# A minibinder for a methyl-accepting chemotaxis protein

The target is a methyl-accepting chemotaxis protein from Shewanella psychrophila, possibly one domain of it: MIGYSEETVAKSHQVSEELKNIAISLSEISLMSHQISEAASEQLTAGEDSAIRIVNISETAENTASVSHSSHATSAQIQLLTMNLEKEVQKFAI

The first reference, a 63-residue minibinder: SPPWLKKLAKKLAKKVAKHEKQNKKLEKLVAELTGDEETVTTIKTATTKTTTAKKKLIKLLMS

The two are predicted to dock like this:
């Protein structure tokens, strides 16, 4: 072993693929959170159900969107780390 | 709350749970690849925030 082995390249590729899957998941979470927030607000306007339950749903959806935004920032940091590792591996693969 | 709104919140909770699993997998992969404790801690923080959001959604669905 061996930070510059075929194993390191394979693991770097696995991280890259997982980051792509996470980006898809975060986009879905962000979209769905905004849809729920909007729907909850419309329910309050229409005067349906307990206002407390609807406010809690809206607040939870907004917090979930905030988590998605923070996760995008974390994914960007990890993507930069992965790119730097791939560059270091390429230096020694020549 | 309306049944359609509860259904959407349930779908969101499932997607957040999937993201939680993805973060835990990423945490393991990054730890094995780099051993960089700062980066692993950043992923653990994101996982904790995701777990908290998941628990809040589940609690709302049970009430």
């Amino acid at each position: 072993m061996i930070g510059y082995s075929e194993e390191t390249v394979a693991k770097s590729h696995q991280v890259s693929e997982e980051l792509k899957n996470i980006a898809i998941s975060l986009s879905e979470i962000s979209l769905m959170s905004h849809q729920i927030s909007e729907a909850a607000s419309e329910q309050l306007t229409a005067g349906e159900d307990s206002a407390i339950r609807i406010v809690n749903i809206s607040e939870t959806a907004e917090n979930t969107a905030s988590v998605s935004h923070s996760s995008h920032a974390t994914s960007a940091q990890i993507q930069l780390l992965t790119m730097n590792l791939e560059k270091e591996v390429q230096k020694f693969a020549i | 709350s309306p049944p359609w709104l509860k259904k959407l919140a349930k779908k969101l909770a499932k997607k957040v749970a999937k993201h939680e699993k993805q973060n835990k997998k990423l945490e393991k992969l990054v730890a094995e690849l780099t051993g960089d404790e700062e980066t692993v801690t950043t992923i653990k923080t994101a996982t904790t925030k995701t777990t908290t959001a998941k628990k809040k959604l589940i609690k709302l669905l049970m009430s």

Structures and outcomes here are computed, not measured: each change in binding is a shift in how favorably a structure prediction model rates that variant's interface.

## Helix 1, from Pro2 to Leu33

Problem: So if I introduce p.Leu8Ala + p.Lys15Ile + p.Ala46Gly, does predicted binding go down?

Solution: Yes, it is predicted to drop sharply, and the reference stands. In the reference, Leu8 touches target Ile36, while Lys15 lies against Glu28 and Met32 and forms a salt bridge with Glu28. Ala46, on helix 2, only grazes Ser71. The variant's pose is too uncertain to read new contacts. Isoleucine has no charge to offer Glu28, which may be part of the loss.

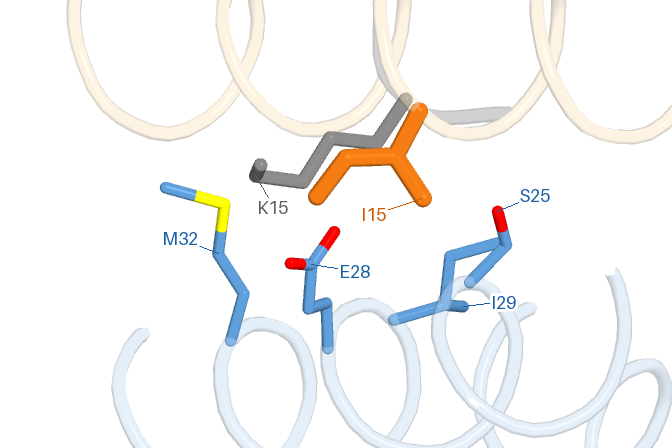
Close-up of p.Lys15Ile, old side chain gray and new one orange, laid onto the earlier pose beside target Ser25, Glu28, Ile29 and Met32 in blue. The close-ups each come from a single predicted structure, whose polar contacts are dashed; the discussion ignores those that don't recur across predictions.

Problem: Does p.Lys18Asp + p.Leu29Lys + p.Leu33Arg reduce predicted binding to the target?

Solution: Yes, the model expects a large reduction; the reference is unchanged. Leu29 sits against target Gln14 and Val15, and Leu33 lightly meets Thr8, Lys11, Ser12 and Val15. Lys18 has no steady partner. No trustworthy pose comes back, but two leucines have become charged, and I suspect this largely uncharged patch, which also holds a target lysine, suits them poorly.

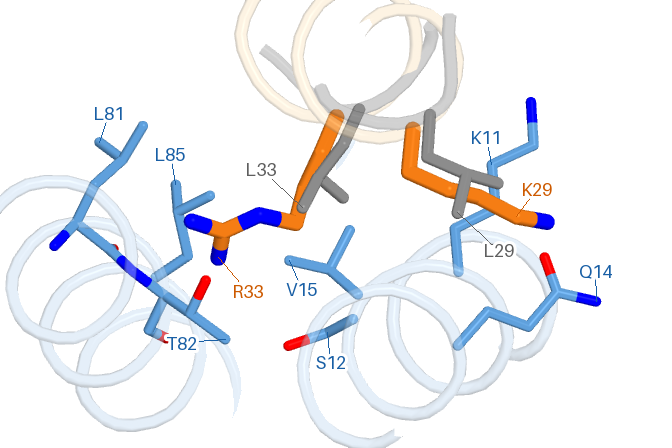
Close-up of p.Leu29Lys and p.Leu33Arg, laid onto the earlier pose, with target Lys11, Ser12, Gln14, Val15, Leu81, Thr82 and Leu85.

Problem: Does p.Pro2Thr + p.Gln22Lys + p.Ala53Pro cost us anything in predicted binding?

Solution: Yes, binding is predicted to be lost, so the reference stays. Pro2, in the leading loop, rests on target Gln43. Gln22 covers Ile22 and hydrogen-bonds to Ser25, and Ala53 on helix 2 brushes Thr64. The new contacts can't be trusted. Proline tends to disrupt a helix, so p.Ala53Pro is a plausible culprit, though nothing isolates it.

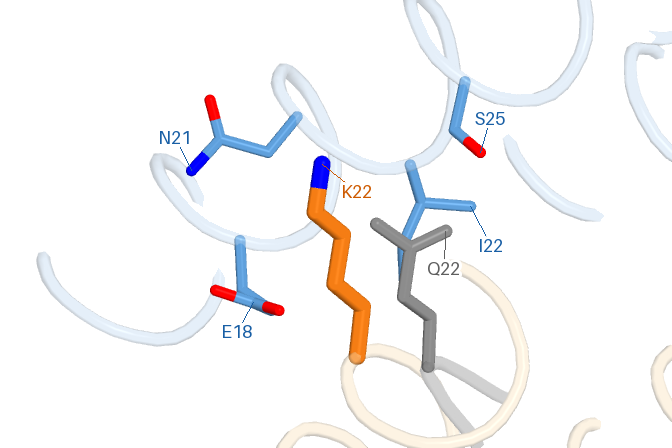
Close-up of p.Gln22Lys with target Glu18, Asn21, Ile22 and Ser25.

Problem: Is predicted binding worse or better with p.Gln22Lys + p.Lys25Ser + p.Thr34Val?

Solution: Worse, by a wide margin in the prediction; we keep the reference. The reference's Gln22 has its hydrogen bond to target Ser25, and Lys25 makes a salt bridge with Glu18; Thr34 has no steady contact. The model is unsure where the variant sits. p.Gln22Lys has now been in two losing rounds, which makes it a suspect, but it had company both times.

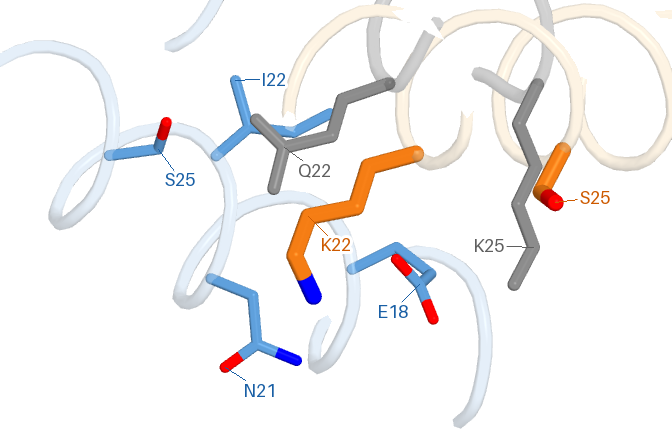
Close-up of p.Gln22Lys and p.Lys25Ser with target Glu18, Asn21, Ile22 and Ser25.

Problem: So if I introduce p.Leu5Lys + p.Lys11Glu + p.Thr50His, does predicted binding go down?

Solution: Yes, a drop is predicted, and the reference remains. Near the start of helix 1, Leu5 touches target Ala40 and Lys11 lies along Met32. Thr50, on helix 2, has no steady partner. With no dependable pose for the variant, the contacts don't tell us which mutation does the harm.

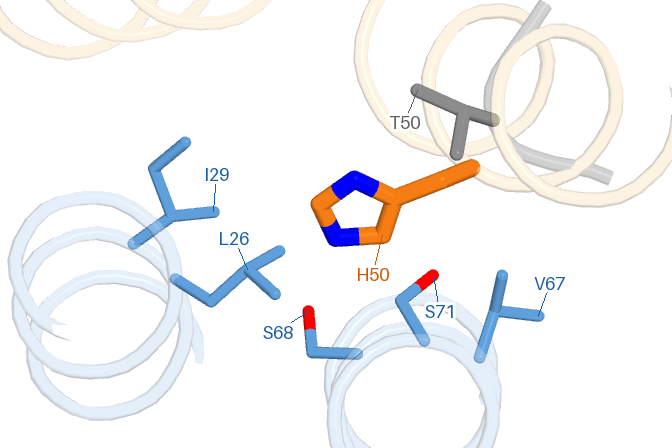
Close-up of p.Thr50His with target Leu26, Ile29, Val67, Ser68 and Ser71.

Problem: Does p.Pro2Ala + p.Leu5His + p.Leu26Ala reduce predicted binding to the target?

Solution: Yes, the predicted reduction is large; the reference holds its place. Leu26 is the broadest contact of the three, reaching target Glu18, Leu19 and Ile22, while Pro2 meets Gln43 and Leu5 meets Ala40. The variant's placement is unreliable. Alanine is much smaller than leucine, so a gap beside Leu19 and Ile22 is a reasonable guess.

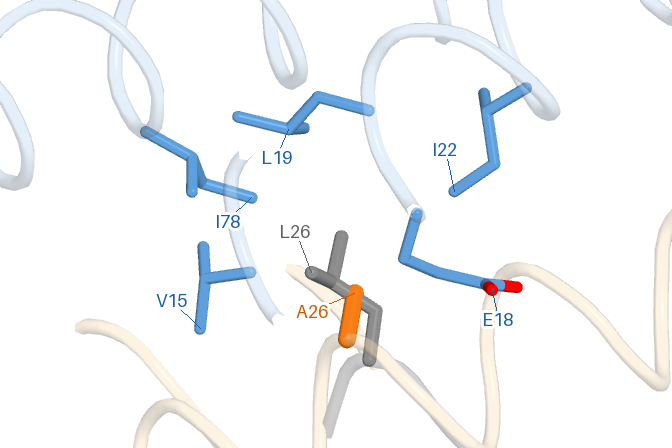
Close-up of p.Leu26Ala, laid onto the earlier pose, with target Val15, Glu18, Leu19, Ile22 and Ile78.

Problem: Does p.Lys11Met + p.Val16Ile + p.Leu33Met cost us anything in predicted binding?

Solution: Yes, some binding is predicted to be lost, and the reference stays. Lys11 rests on target Met32, Val16 grazes Ile29 and Thr64, and Leu33 lightly meets Thr8, Lys11, Ser12 and Val15. All three replacements are nonpolar, and two are already swaps between nonpolar residues. Without a firm pose, the contacts don't explain the loss.

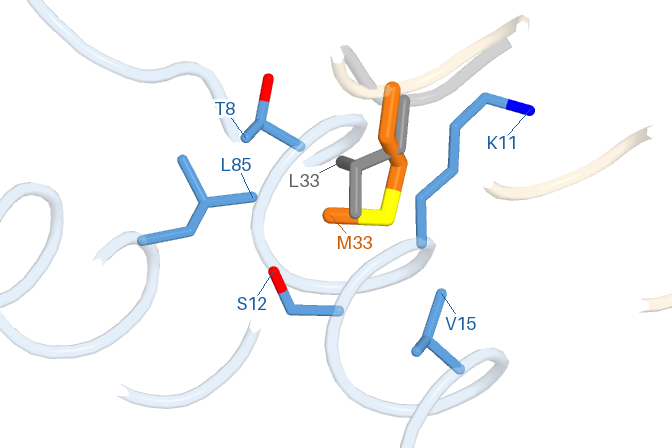
Close-up of p.Leu33Met with target Thr8, Lys11, Ser12, Val15 and Leu85.

Problem: Is predicted binding worse or better with p.Leu12Ile + p.Lys15Gln + p.Lys49Glu?

Solution: Worse, and strongly so in the model; no change to the reference. Leu12 nestles among target Ile29, Met32 and Ile36, Lys15 pairs with Glu28, and Lys49 on helix 2 lies on Val67. The new arrangement is unclear. Glutamine is polar but uncharged, so the lost attraction to Glu28 may matter here, as it may have with isoleucine.

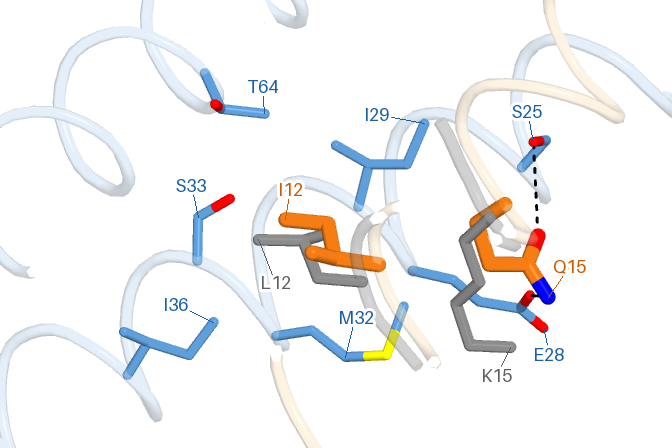
Close-up of p.Leu12Ile and p.Lys15Gln with target Ser25, Glu28, Ile29, Met32, Ser33, Ile36 and Thr64.

## Arg or Leu at 5, the middle of helix 1, and the facing side of helix 2

Problem: So if I introduce p.Leu5Arg + p.Gln22His + p.Ala46Thr, does predicted binding go down?

Solution: No, it is predicted to go up, and all three mutations enter the reference. Arg5 swaps contact with target Ala40 for a salt bridge with Asp49, despite lying near the like-charged Arg53. His22 gives up the bond to Ser25, gains one to Glu18, and touches Asn21 and Ile22. Thr46 now meets Ser71 and Thr74, with a hydrogen bond to Thr74. Pro2 lets go of Gln43. New polar pairings probably help, but the three arrive together.

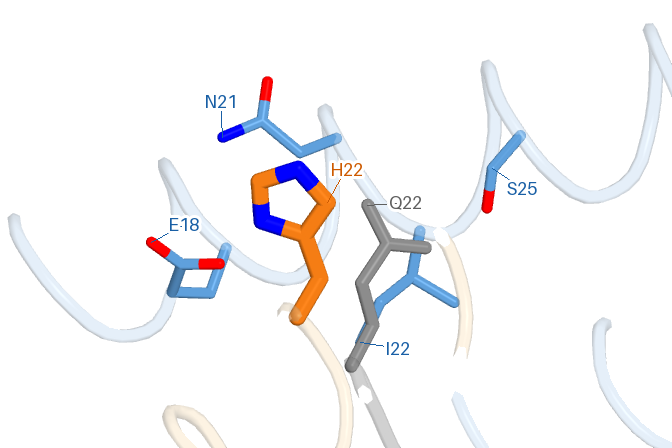
Close-up of p.Gln22His with target Glu18, Asn21, Ile22 and Ser25.

Problem: Does p.His22Tyr + p.Asn23Asp + p.Lys25Arg reduce predicted binding to the target?

Solution: Yes, a reduction is predicted, so His22, Asn23 and Lys25 stay. Tyr22 touches target Asn21, Ile22 and Ser25 but loses the hydrogen bond to Glu18. Asp23 barely reaches Ile22, which Asn23 had covered. Arg25 does gain a salt bridge with Glu18, evidently not enough to compensate. The missing His22 bond may be one cause.

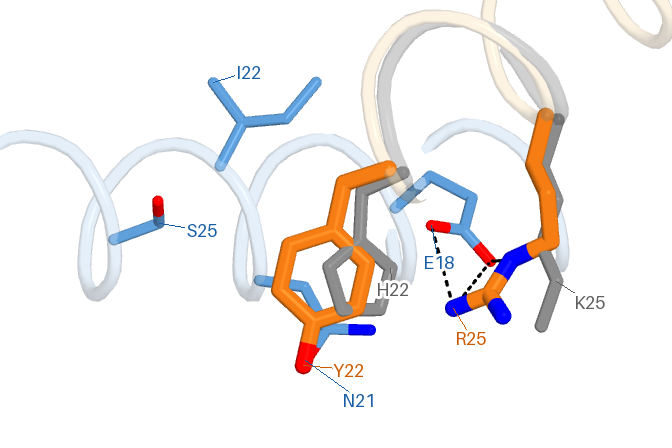
Close-up of p.His22Tyr and p.Lys25Arg with target Glu18, Asn21, Ile22 and Ser25.

Problem: Does p.Leu8Ile + p.Leu12Arg + p.Lys25Ala cost us anything in predicted binding?

Solution: Yes, a great deal by the model's estimate; the reference stands. Leu8 meets target Met32 and Ile36, Leu12 meets Ile29 and Met32, and Lys25 lies on Glu18. No clear pose replaces these contacts. Arginine at 12 would bring a charge to a nonpolar patch, a likely source of trouble.

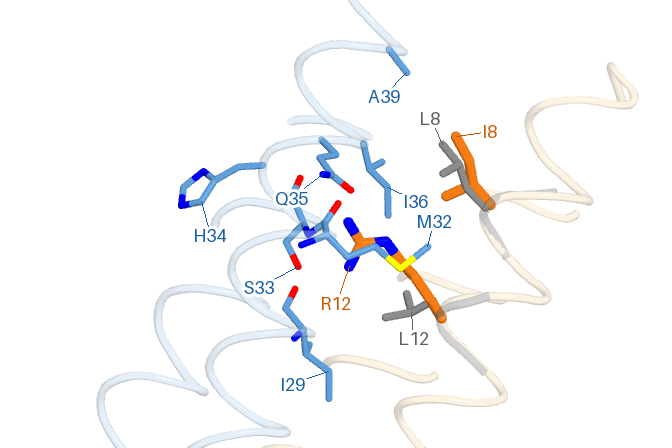
Close-up of p.Leu8Ile and p.Leu12Arg, laid onto the earlier pose, with target Ile29, Met32, Ser33, His34, Gln35, Ile36 and Ala39.

Problem: Is predicted binding worse or better with p.Val16Met + p.Leu29Phe + p.Lys54Val?

Solution: Worse, with a large predicted loss, and the reference stays put. Leu29 covers target Gln14 and Val15, Val16 skims Ile29, and Lys54 on helix 2 also lies against Ile29. The variant's contacts can't be read with confidence. Phenylalanine is bulkier than leucine and may not fit the space at 29.

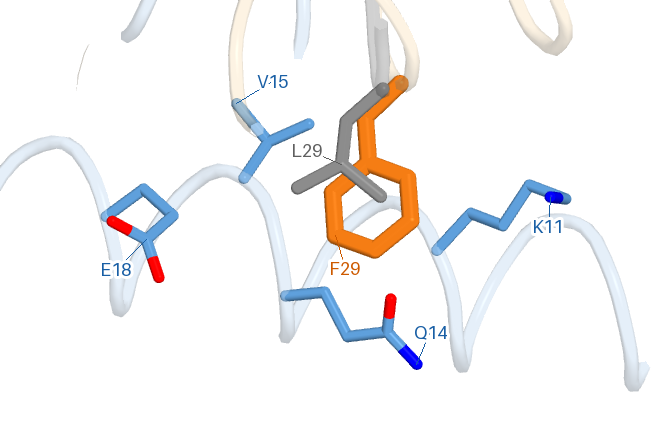
Close-up of p.Leu29Phe, laid onto the earlier pose, with target Lys11, Gln14, Val15 and Glu18.

Problem: So if I introduce p.Ala17Lys + p.His19Phe + p.Lys54Ala, does predicted binding go down?

Solution: No, it is predicted to rise by a large step, and all three mutations join the reference. Phe19 keeps target Ser25, Leu26 and Ile29 and adds Ile22. Lys17 finds no steady partner, and Ala54 only skims Thr64. Elsewhere, Lys18 gains a salt bridge with Glu28, Thr50 a hydrogen bond to Ser71, and Ala53 contact with Thr64. The nonpolar ring of Phe19 may contribute, but nothing separates it from its companions.

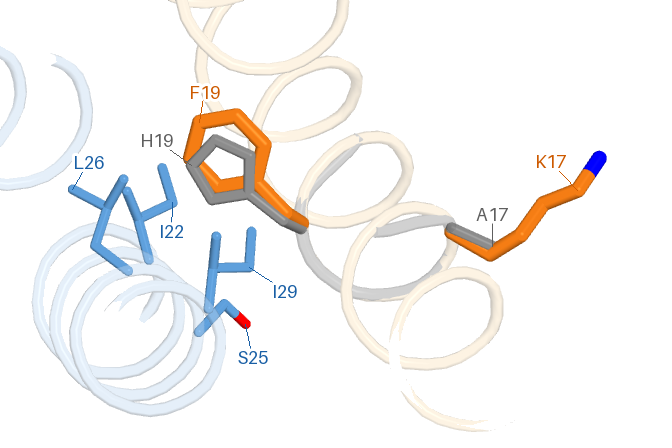
Close-up of p.Ala17Lys and p.His19Phe with target Ile22, Ser25, Leu26 and Ile29.

Problem: Does p.Arg5Lys + p.Asn23Ala + p.Thr46Val reduce predicted binding to the target?

Solution: Yes, sharply in the model, so the reference is kept. Lys5 loses the salt bridge with target Asp49 and merely skims Asn56. Ala23 hardly reaches Ile22. Val46 drops Ser71, and its remaining hydrogen bond to Thr74 comes from its backbone. Thr50 also trades Ser71 for Thr74 and the backbone of Ser70. The lost charge pairing at 5 is a plausible contributor.

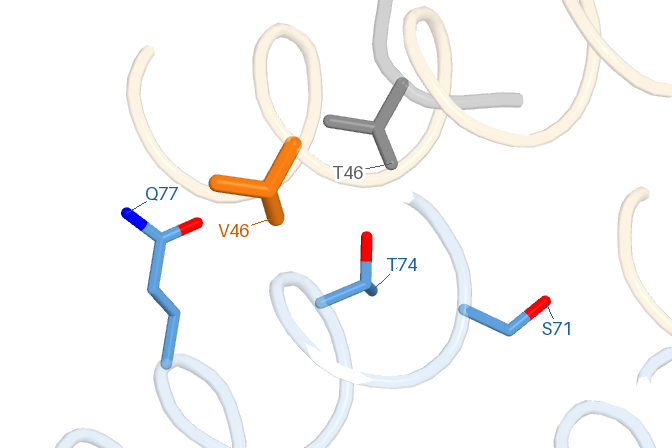
Close-up of p.Thr46Val with target Ser71, Thr74 and Gln77.

## Core contacts and charged edges across both helices

Problem: Does p.Leu8His + p.Phe19Asp + p.Lys25Gln cost us anything in predicted binding?

Solution: No real cost; predicted binding is about the same, and the reference is retained. His8 keeps target Ile36 but loses Met32. Asp19 keeps Ser25 and Ile29 but loses Ile22 and Leu26. Gln25 still touches Glu18. Trp4 gains a hydrogen bond to Asp49 and contact with Ile54, and Thr46 gains a backbone hydrogen bond to Ser71. These gains may offset the losses.

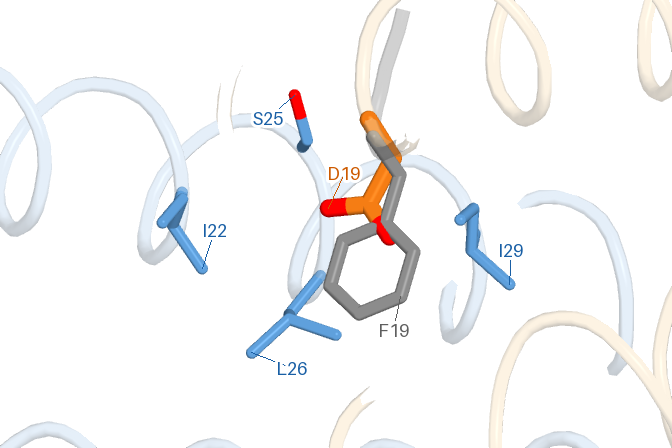
Close-up of p.Phe19Asp with target Ile22, Ser25, Leu26 and Ile29.

Problem: Is predicted binding worse or better with p.Glu32Leu + p.Ala54Lys + p.Leu57Tyr?

Solution: Worse, by a large predicted margin; the reference remains. Binder Glu32 forms a salt bridge with target Lys11, near the end of helix 1. On helix 2, Leu57 fits against Ile36, Thr60 and Ala61, while Ala54 brushes Thr64. The variant yields no reliable pose. Leucine can't answer the charge on Lys11, which may weaken that edge.

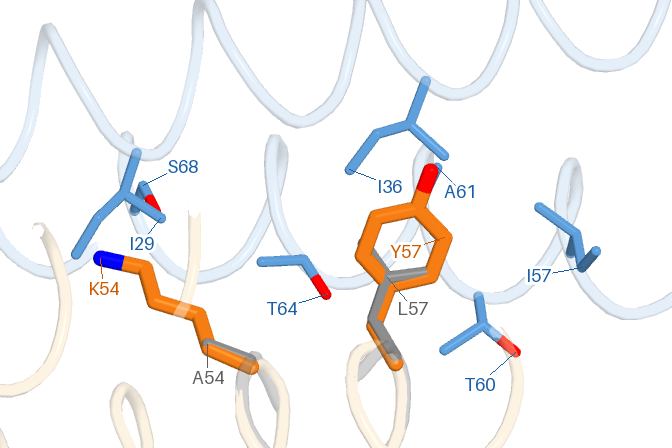
Close-up of p.Ala54Lys and p.Leu57Tyr, laid onto the earlier pose, with target Ile29, Ile36, Ile57, Thr60, Ala61, Thr64 and Ser68.

Problem: So if I introduce p.Lys15Met + p.Glu32Val + p.Leu61Glu, does predicted binding go down?

Solution: Yes, a steep drop is predicted, and the reference is untouched. Lys15 lies on target Glu28, Glu32 pairs with Lys11, and Leu61 on helix 2 meets Ile36 and Ile57. What replaces them is uncertain. Glu32 has again lost its charge in a losing round, consistent with a role for the Lys11 pairing, though its companions differ.

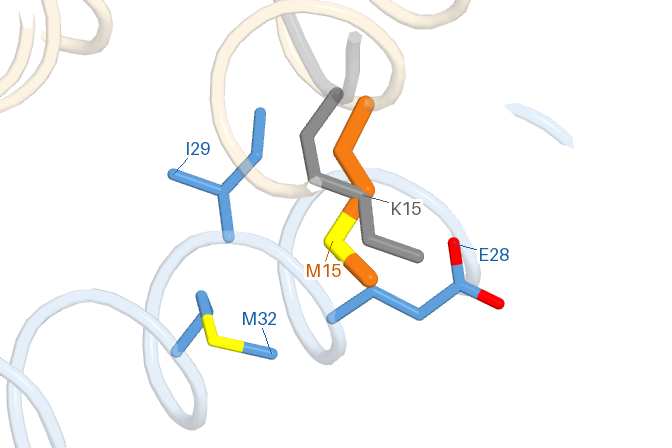
Close-up of p.Lys15Met with target Glu28, Ile29 and Met32.

Problem: Does p.Leu8Arg + p.Leu33Arg + p.Ile43Met reduce predicted binding to the target?

Solution: Yes, the model predicts a large reduction, so the reference stays. Leu8 covers target Met32 and Ile36, Leu33 covers Thr8 and Leu85, and Ile43 on helix 2 covers Ile78. The pose is again too doubtful to interpret. Charged arginines in place of leucines probably sit badly beside these nonpolar side chains.

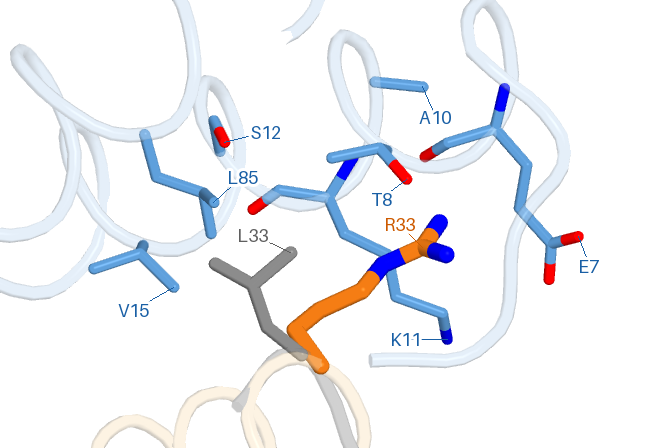
Close-up of p.Leu33Arg, laid onto the earlier pose, with target Glu7, Thr8, Ala10, Lys11, Ser12, Val15 and Leu85.

## The whole interface

The overall best is the reference made by p.Ala17Lys + p.His19Phe + p.Lys54Ala on top of p.Leu5Arg + p.Gln22His + p.Ala46Thr, predicted to bind far better than the starting design: SPPWRKKLAKKLAKKVKKFEKHNKKLEKLVAELTGDEETVTTIKTTTTKTTTAAKKLIKLLMS

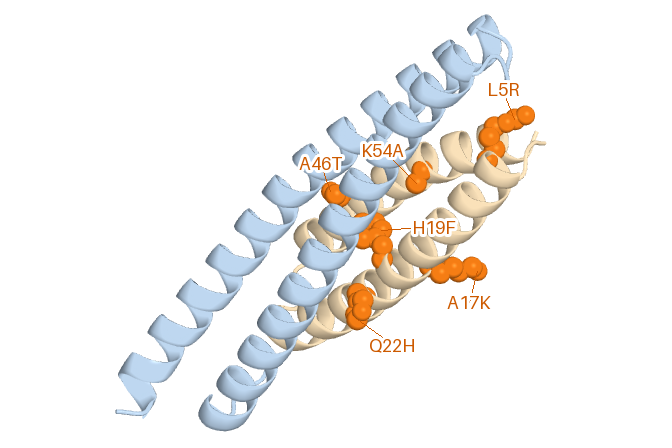
The whole final complex, target pale blue and binder pale orange, with side chains that differ from the start as orange spheres.

What does this target want? The predictions favor a nonpolar stripe on helix 1: Leu12, Leu26, Leu29 and Leu33 against target residues such as Ile29, Leu19, Val15 and Leu85. Every replacement tried at these positions comes with a predicted loss, so avoid charge there, and don't assume a similar nonpolar residue will do. Leu8 and Phe19 are less strict, since His8 and Asp19 are tolerated together.

Around the stripe, the predictions favor matched polar partners: Arg5 for Asp49, His22 for Glu18, Lys15 for Glu28 and Glu32 for Lys11. Lys25 looks more flexible, since glutamine is tolerated. On helix 2, they favor Thr46 near Ser71 and Thr74, a small Ala54, and nonpolar Ile43, Leu57 and Leu61; avoid proline at 53. Every round combines three mutations, so each of these preferences is a lead to test alone, not a settled rule.